Side-chain replacements in a minibinder against a Bacteroidales virulence protein

The surface covered by this 65-residue minibinder lay across helices and strands of a virulence protein from Bacteroidales, of which the sequence may represent one domain. It combined exposed aromatic and aliphatic side chains with a strand edge and several polar groups. All structures and outcomes here reflect a computational prediction of the interface, and none was measured experimentally.

Target sequence: MSRGIITISETDAVTMPTAPVWMMQFEIADLFGVFSCNVRKAIRAIYKNNELNEADTMRYIRQPDGISYDVYNLELVIAIAFRICSKESALFRRFIINEISTTKRETPVTLFVSCGRSNNRWYS

Starting binder: SFYPTLEDIANMGNRPIPKELYDSKEEAFEAYVDDILDGFKLTKKQRKELVKLLRKKFDKLYDAQ

The binder initially met the target through its N-terminal loop, its first two helices and the loops following them. Each variant was made from, and compared with, the parent sequence, meaning the best design up to that point.

The first variant changed binder aspartate 35 to threonine and phenylalanine 40 to asparagine. Asp35, in the second helix, had touched target Phe35 and hydrogen-bonded to Ser36, while Phe40, in the following loop, had rested on target Met24, Ile67 and Tyr69. Predicted binding was reduced. No reliable pose emerged, and either lost polar bonding or lost hydrophobic cover could have been responsible.

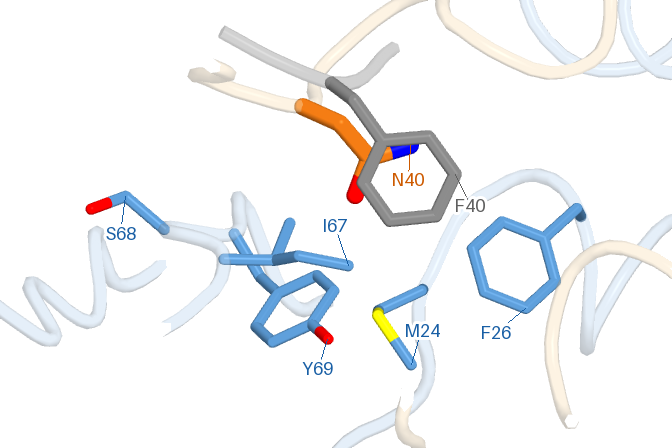
Phenylalanine 40 (old side chain, gray) to asparagine (new, orange), with target Met24, Ile67 and Tyr69 in blue. The close-ups each come from a single predicted structure, whose polar contacts are dashed; the text goes by what most predictions agree on, which may be fewer bonds.

Phenylalanine 40 to tryptophan was then tested alone, at the same patch of target Met24, Ile67 and Tyr69. The replacement was predicted to impair binding. The binder could not be placed with confidence, possibly because the double ring was too large for this site.

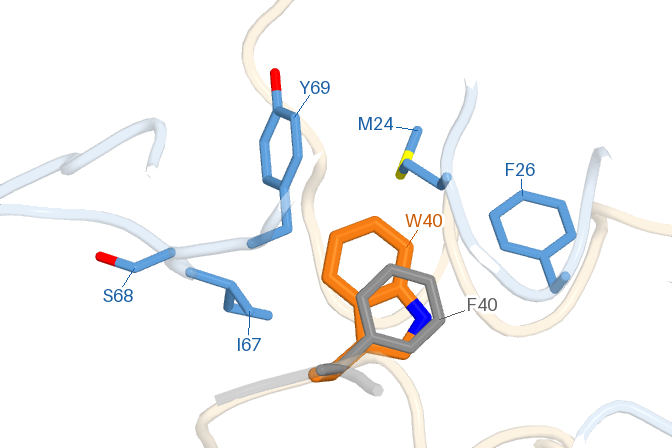
Phenylalanine 40 to tryptophan, with target Met24, Phe26, Ile67 and Tyr69.

Lysine 41 to tyrosine altered a loop residue that had touched target Tyr60 and paired with the backbone of target Ser68. Predicted binding was much stronger, and the variant became the parent sequence. Tyr41 kept those interactions, added contact with target Tyr69 and Asp70, and hydrogen-bonded to the latter. A rigid ring with a polar tip probably suited this strand surface better than a flexible chain.

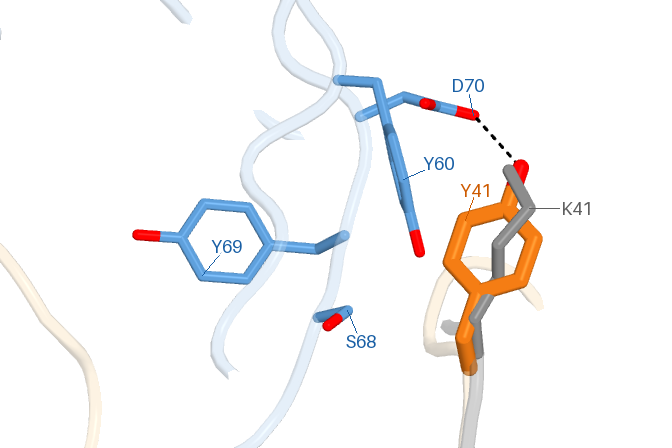
Lysine 41 to tyrosine, with target Tyr60, Ser68, Tyr69 and Asp70.

Two loop replacements followed, arginine 15 to alanine and glycine 39 to isoleucine. Arg15 had hydrogen-bonded to the backbone of target Val34, and Gly39 had only grazed target Gln25, Tyr69 and Asp70. The pair was predicted to be harmful. Ala15 made no lasting contact, Ile39 pressed against target Gln25, Phe26 and Ser36, and the binder shifted. The lost bond or the added bulk may have outweighed the new packing.

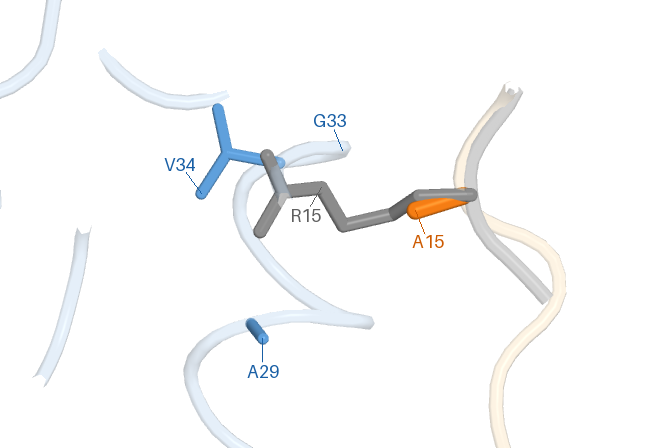
Arginine 15 to alanine near target Ala29, Gly33 and Val34, with the old binder superimposed on the new pose.

Aspartate 35 to tryptophan was combined with leucine 42 to phenylalanine. The aspartate had engaged target Phe35 and Ser36, and the loop leucine had lain against target Ile67. Predicted binding was greatly reduced, and no dependable pose was found. A bulky ring plausibly disrupted the bonding to target Ser36, although the two replacements were not separated.

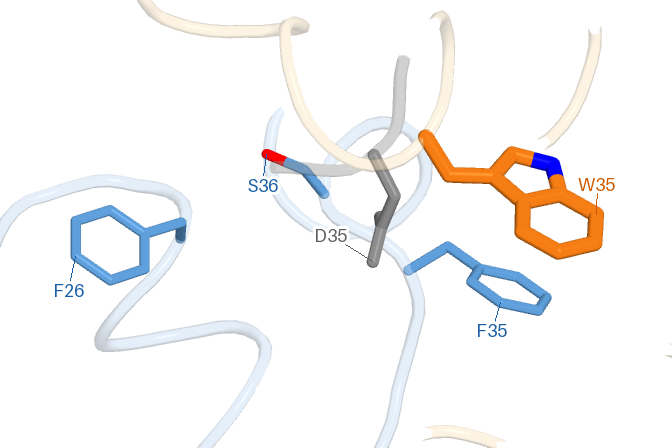
Aspartate 35 to tryptophan, with target Phe26, Phe35 and Ser36.

Phenylalanine 40 to tyrosine added a hydroxyl to the ring covering target Met24, Ile67 and Tyr69. This was predicted to impair binding severely. The ring kept the same partners, while binder Asp35 lost a hydrogen bond to target Ser36 and gained one to the backbone of target Cys37. The contacts explained little of so large an effect, but burying a hydroxyl may have been costly.

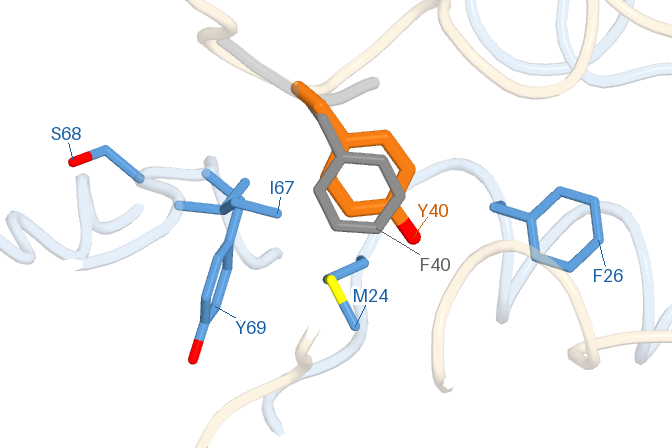
Phenylalanine 40 to tyrosine, with target Met24, Phe26, Ile67 and Tyr69.

Another variant changed arginine 15 to lysine and tyrosine 41 back to lysine. Arg15 had bonded to the backbone of target Val34, and Tyr41 had spanned target Tyr60 and Ser68 through Asp70. Predicted binding was weaker. Lys15 preserved the bond and touched target Asp30, whereas Lys41 formed a salt bridge with target Asp70 but covered less of the strand. Charge pairing apparently did not make up for the ring, though Lys15 may also have contributed.

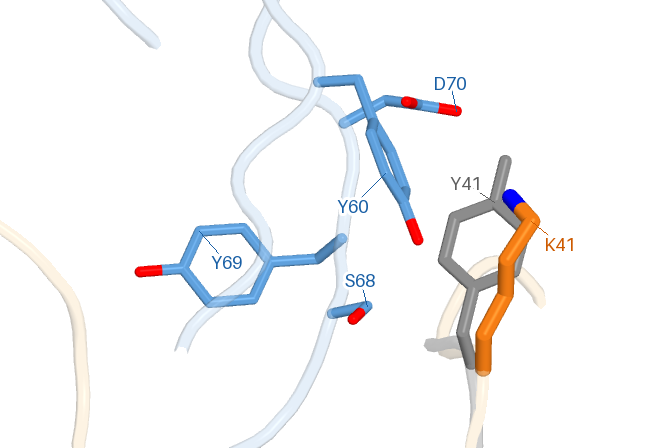
Tyrosine 41 to lysine, with target Tyr60, Ser68, Tyr69 and Asp70.

In the first helix, methionine 12 to tyrosine replaced a side chain nestled against target Met24 and Phe26. A large reduction in predicted binding followed. Tyr12 touched target Phe26 and Asp30 but not Met24, and binder Ile36 lost contact with target Phe26. Flexible methionine probably fitted this space better than a ring.

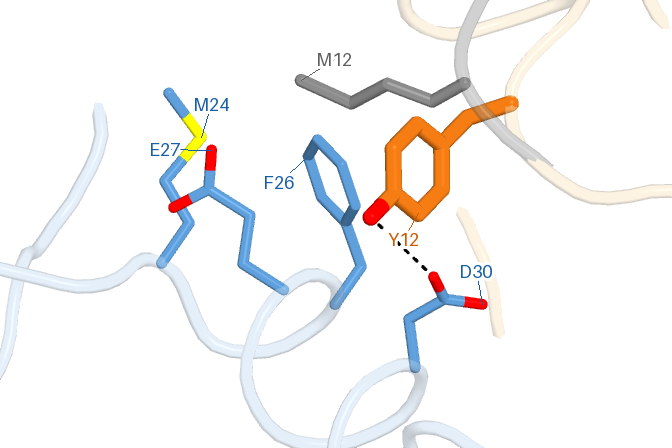
Methionine 12 to tyrosine, with target Met24, Phe26, Glu27 and Asp30.

The N-terminal loop received phenylalanine 2 to methionine and threonine 5 to lysine. Phe2 had lain along target Met1, Ser2 and Arg3, with its backbone bonded to target Tyr69, while Thr5 had no stable partner. Predicted binding was improved, and both replacements were carried forward. Neither new residue held a steady contact. The backbone of binder Asp38 gained a hydrogen bond to target Gln25, but the contacts gave no clear explanation.

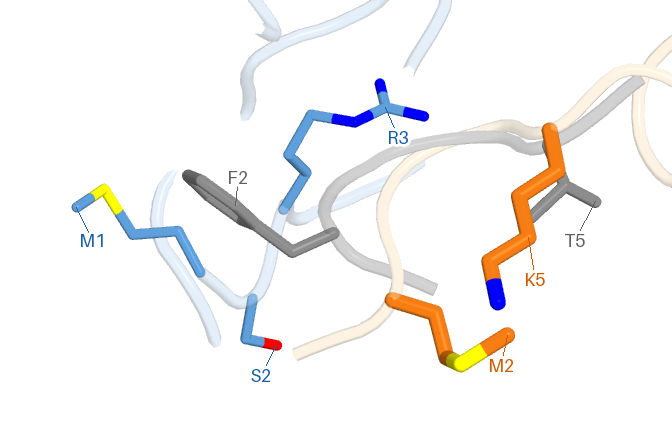
Phenylalanine 2 to methionine and threonine 5 to lysine, with target Met1, Ser2 and Arg3.

Tyrosine 22 to methionine changed a loop residue that had only brushed target Phe35. It was predicted to be harmful. Met22 had no persistent target contact, and binder Ile17 now met target Phe35. The tyrosine may have supported the binder's own loop, which the interface contacts could not establish.

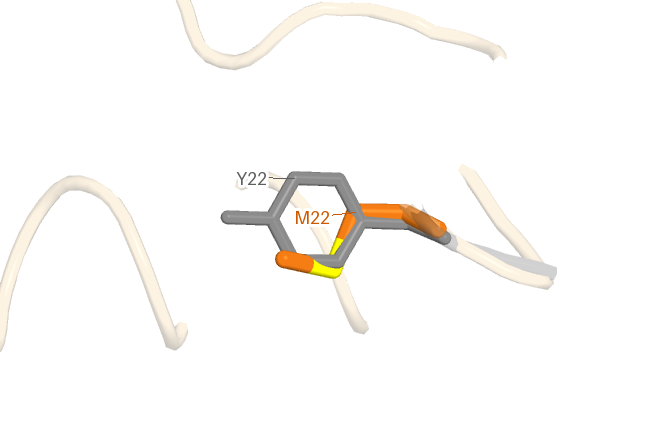
Tyrosine 22 to methionine, with the old binder superimposed on the new pose and no target residue close enough to draw.

Leucine 42 to lysine put a charge on the loop position that had touched target Ile67. Predicted binding was essentially unchanged, and the parent sequence was retained. Lys42 gave up the contact, but Gln46 and Leu50 of the binder's third helix now met target Ile67, which probably compensated.

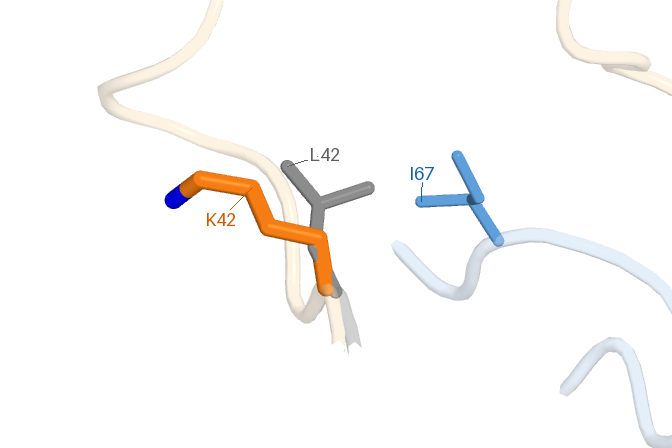
Leucine 42 to lysine, with target Ile67.

Proline 4 to glutamate was paired with arginine 15 to tyrosine. Pro4 had contacted target Tyr69 and bonded through its backbone to target Gln63. Arg15 had held a salt bridge to target Asp30 alongside its bond to Val34. Predicted binding was much weaker. In a shifted pose, Glu4 had no steady partner, and Tyr15 lay on target Phe26 and Phe35 without either polar link. Losses in either loop could account for the result.

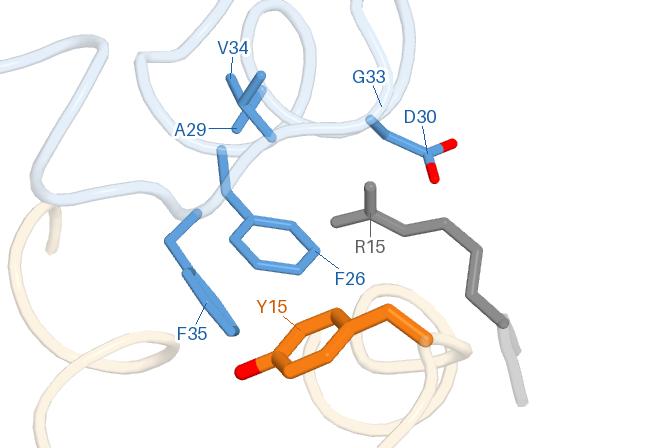
Arginine 15 to tyrosine, with target Phe26, Asp30, Val34 and Phe35.

Aspartate 35 to proline and aspartate 38 to valine removed two acids from the second helix. Asp35 had hydrogen-bonded to target Ser36, and Asp38 had bonded to target Gln25 and formed a salt bridge with Arg40. Together they were predicted to be very harmful, and the pose became uncertain. Neither new side chain could make those polar interactions, and proline may also have distorted the helix.

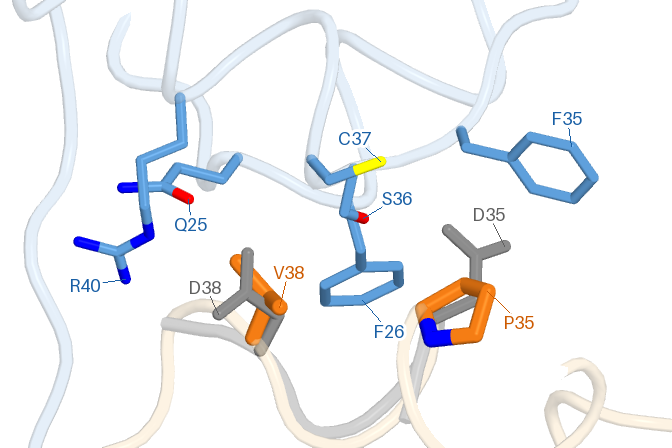
Aspartate 35 to proline and aspartate 38 to valine, with target Gln25, Phe35, Ser36 and Arg40.

Methionine 12 to phenylalanine and isoleucine 36 to valine altered two helical residues that had both touched target Phe26, with the methionine also reaching target Met24. Predicted binding was sharply reduced. Phe12 retained only target Phe26, Val36 lost steady contact, and binder Asp35 lost hydrogen bonds to target Ser36. As with tyrosine, a ring at position 12 seemed a poor fit, although the shorter valine could have shared responsibility.

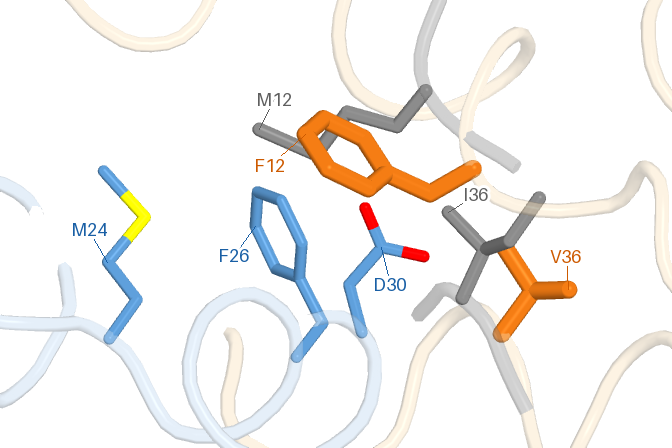
Methionine 12 to phenylalanine and isoleucine 36 to valine, with target Met24, Phe26 and Asp30.

Aspartate 35 to threonine was next combined with isoleucine 36 to tryptophan. These neighbors had contacted target Phe35 and Ser36, and target Phe26, respectively. The variant was predicted to impair binding greatly. Trp36 still touched target Phe26, but Thr35 bonded to target Ser36 only through its own backbone. Loss of the carboxylate was a likely cause, as was crowding by tryptophan.

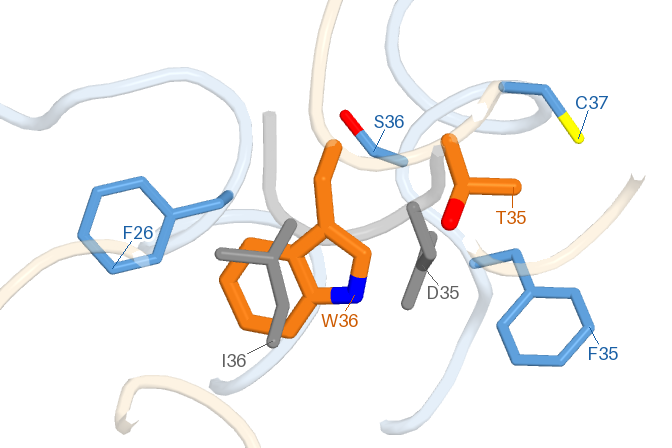
Aspartate 35 to threonine and isoleucine 36 to tryptophan, with target Phe26, Phe35 and Ser36.

Glycine 39 to aspartate added a side chain where the loop had skimmed target Gln25, Tyr69 and Asp70. Predicted binding was weaker. Asp39 gained a hydrogen bond to target Ser36 and a salt bridge with Arg40, but the backbone of binder Asp35 lost its bond to that serine. Together with the earlier isoleucine variant, this suggested that the turn benefited from glycine's small size or backbone freedom.

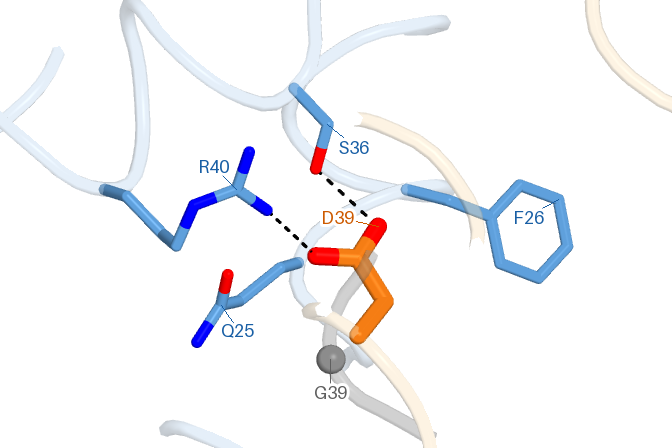
Glycine 39 to aspartate, with target Gln25, Phe26, Ser36 and Arg40.

Glycine 13 to valine was made with leucine 54 to phenylalanine. Gly13, just after the first helix, had scarcely reached target Phe26, and Leu54, in the third helix, had no steady target contact. The combination was predicted to be helpful and became the parent sequence. Val13 settled against target Phe26, Phe54 stayed off the interface, and the binder's N-terminal backbone gained hydrogen bonds to target Arg3. Better cover of target Phe26 was a plausible reason, but an effect of Phe54 within the binder could not be excluded.

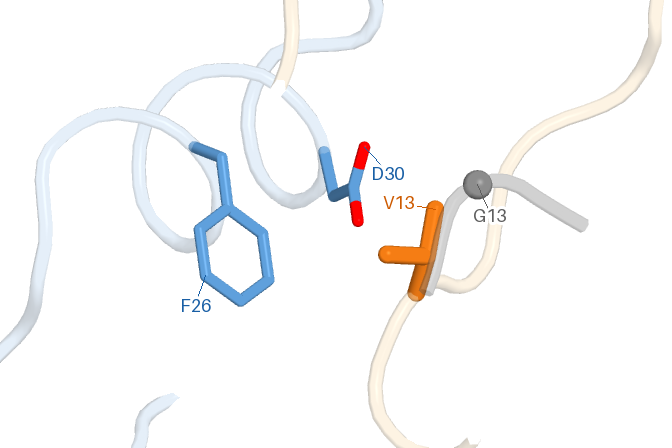
Glycine 13 to valine, with target Phe26 and Asp30.

Aspartate 35 to alanine and aspartate 38 to glutamine neutralized the residues that had engaged target Phe35 and Ser36, and target Gln25 and Arg40, respectively. Predicted binding was far weaker, with no trustworthy pose. Because both new residues are comfortable in helices, the lost carboxylates were a likelier cause than a distorted backbone.

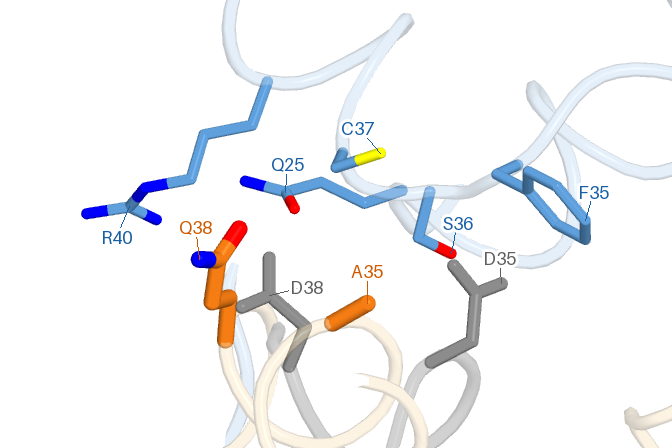
Aspartate 35 to alanine and aspartate 38 to glutamine, with target Gln25, Phe35, Ser36 and Arg40.

The best design overall carried phenylalanine 2 to methionine, threonine 5 to lysine, glycine 13 to valine, lysine 41 to tyrosine and leucine 54 to phenylalanine. Its modelled interface was confident, and its predicted binding was much stronger than that of the starting binder.

Final binder: SMYPKLEDIANMVNRPIPKELYDSKEEAFEAYVDDILDGFYLTKKQRKELVKLFRKKFDKLYDAQ

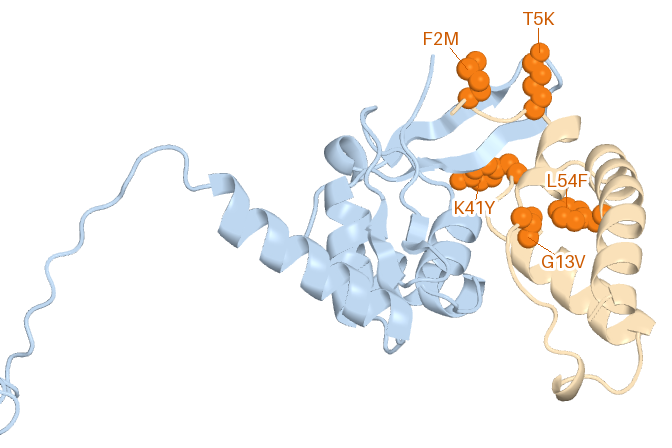
The final complex, with the target in pale blue, the binder in pale orange and side chains differing from the start as orange spheres.

The predictions favored a binder with tyrosine at position 41, lying along the target strand from Ser68 to Asp70, and phenylalanine at 40 over target Met24, Ile67 and Tyr69. Around target Phe26 they favored nonaromatic hydrophobic side chains, namely binder Met12 and, less certainly, Val13 and Ile36. The preferred polar contacts joined binder Asp35 to target Ser36, binder Asp38 to target Gln25 and Arg40, and binder Arg15 to target Asp30, although these positions were changed only in double variants. Position 42 tolerated lysine. The predictions argued against removing the two aspartates, placing a ring at 12, enlarging or adding polarity to residue 40, exchanging binder Tyr22 for methionine, or giving position 39 a side chain, even one that made new contacts.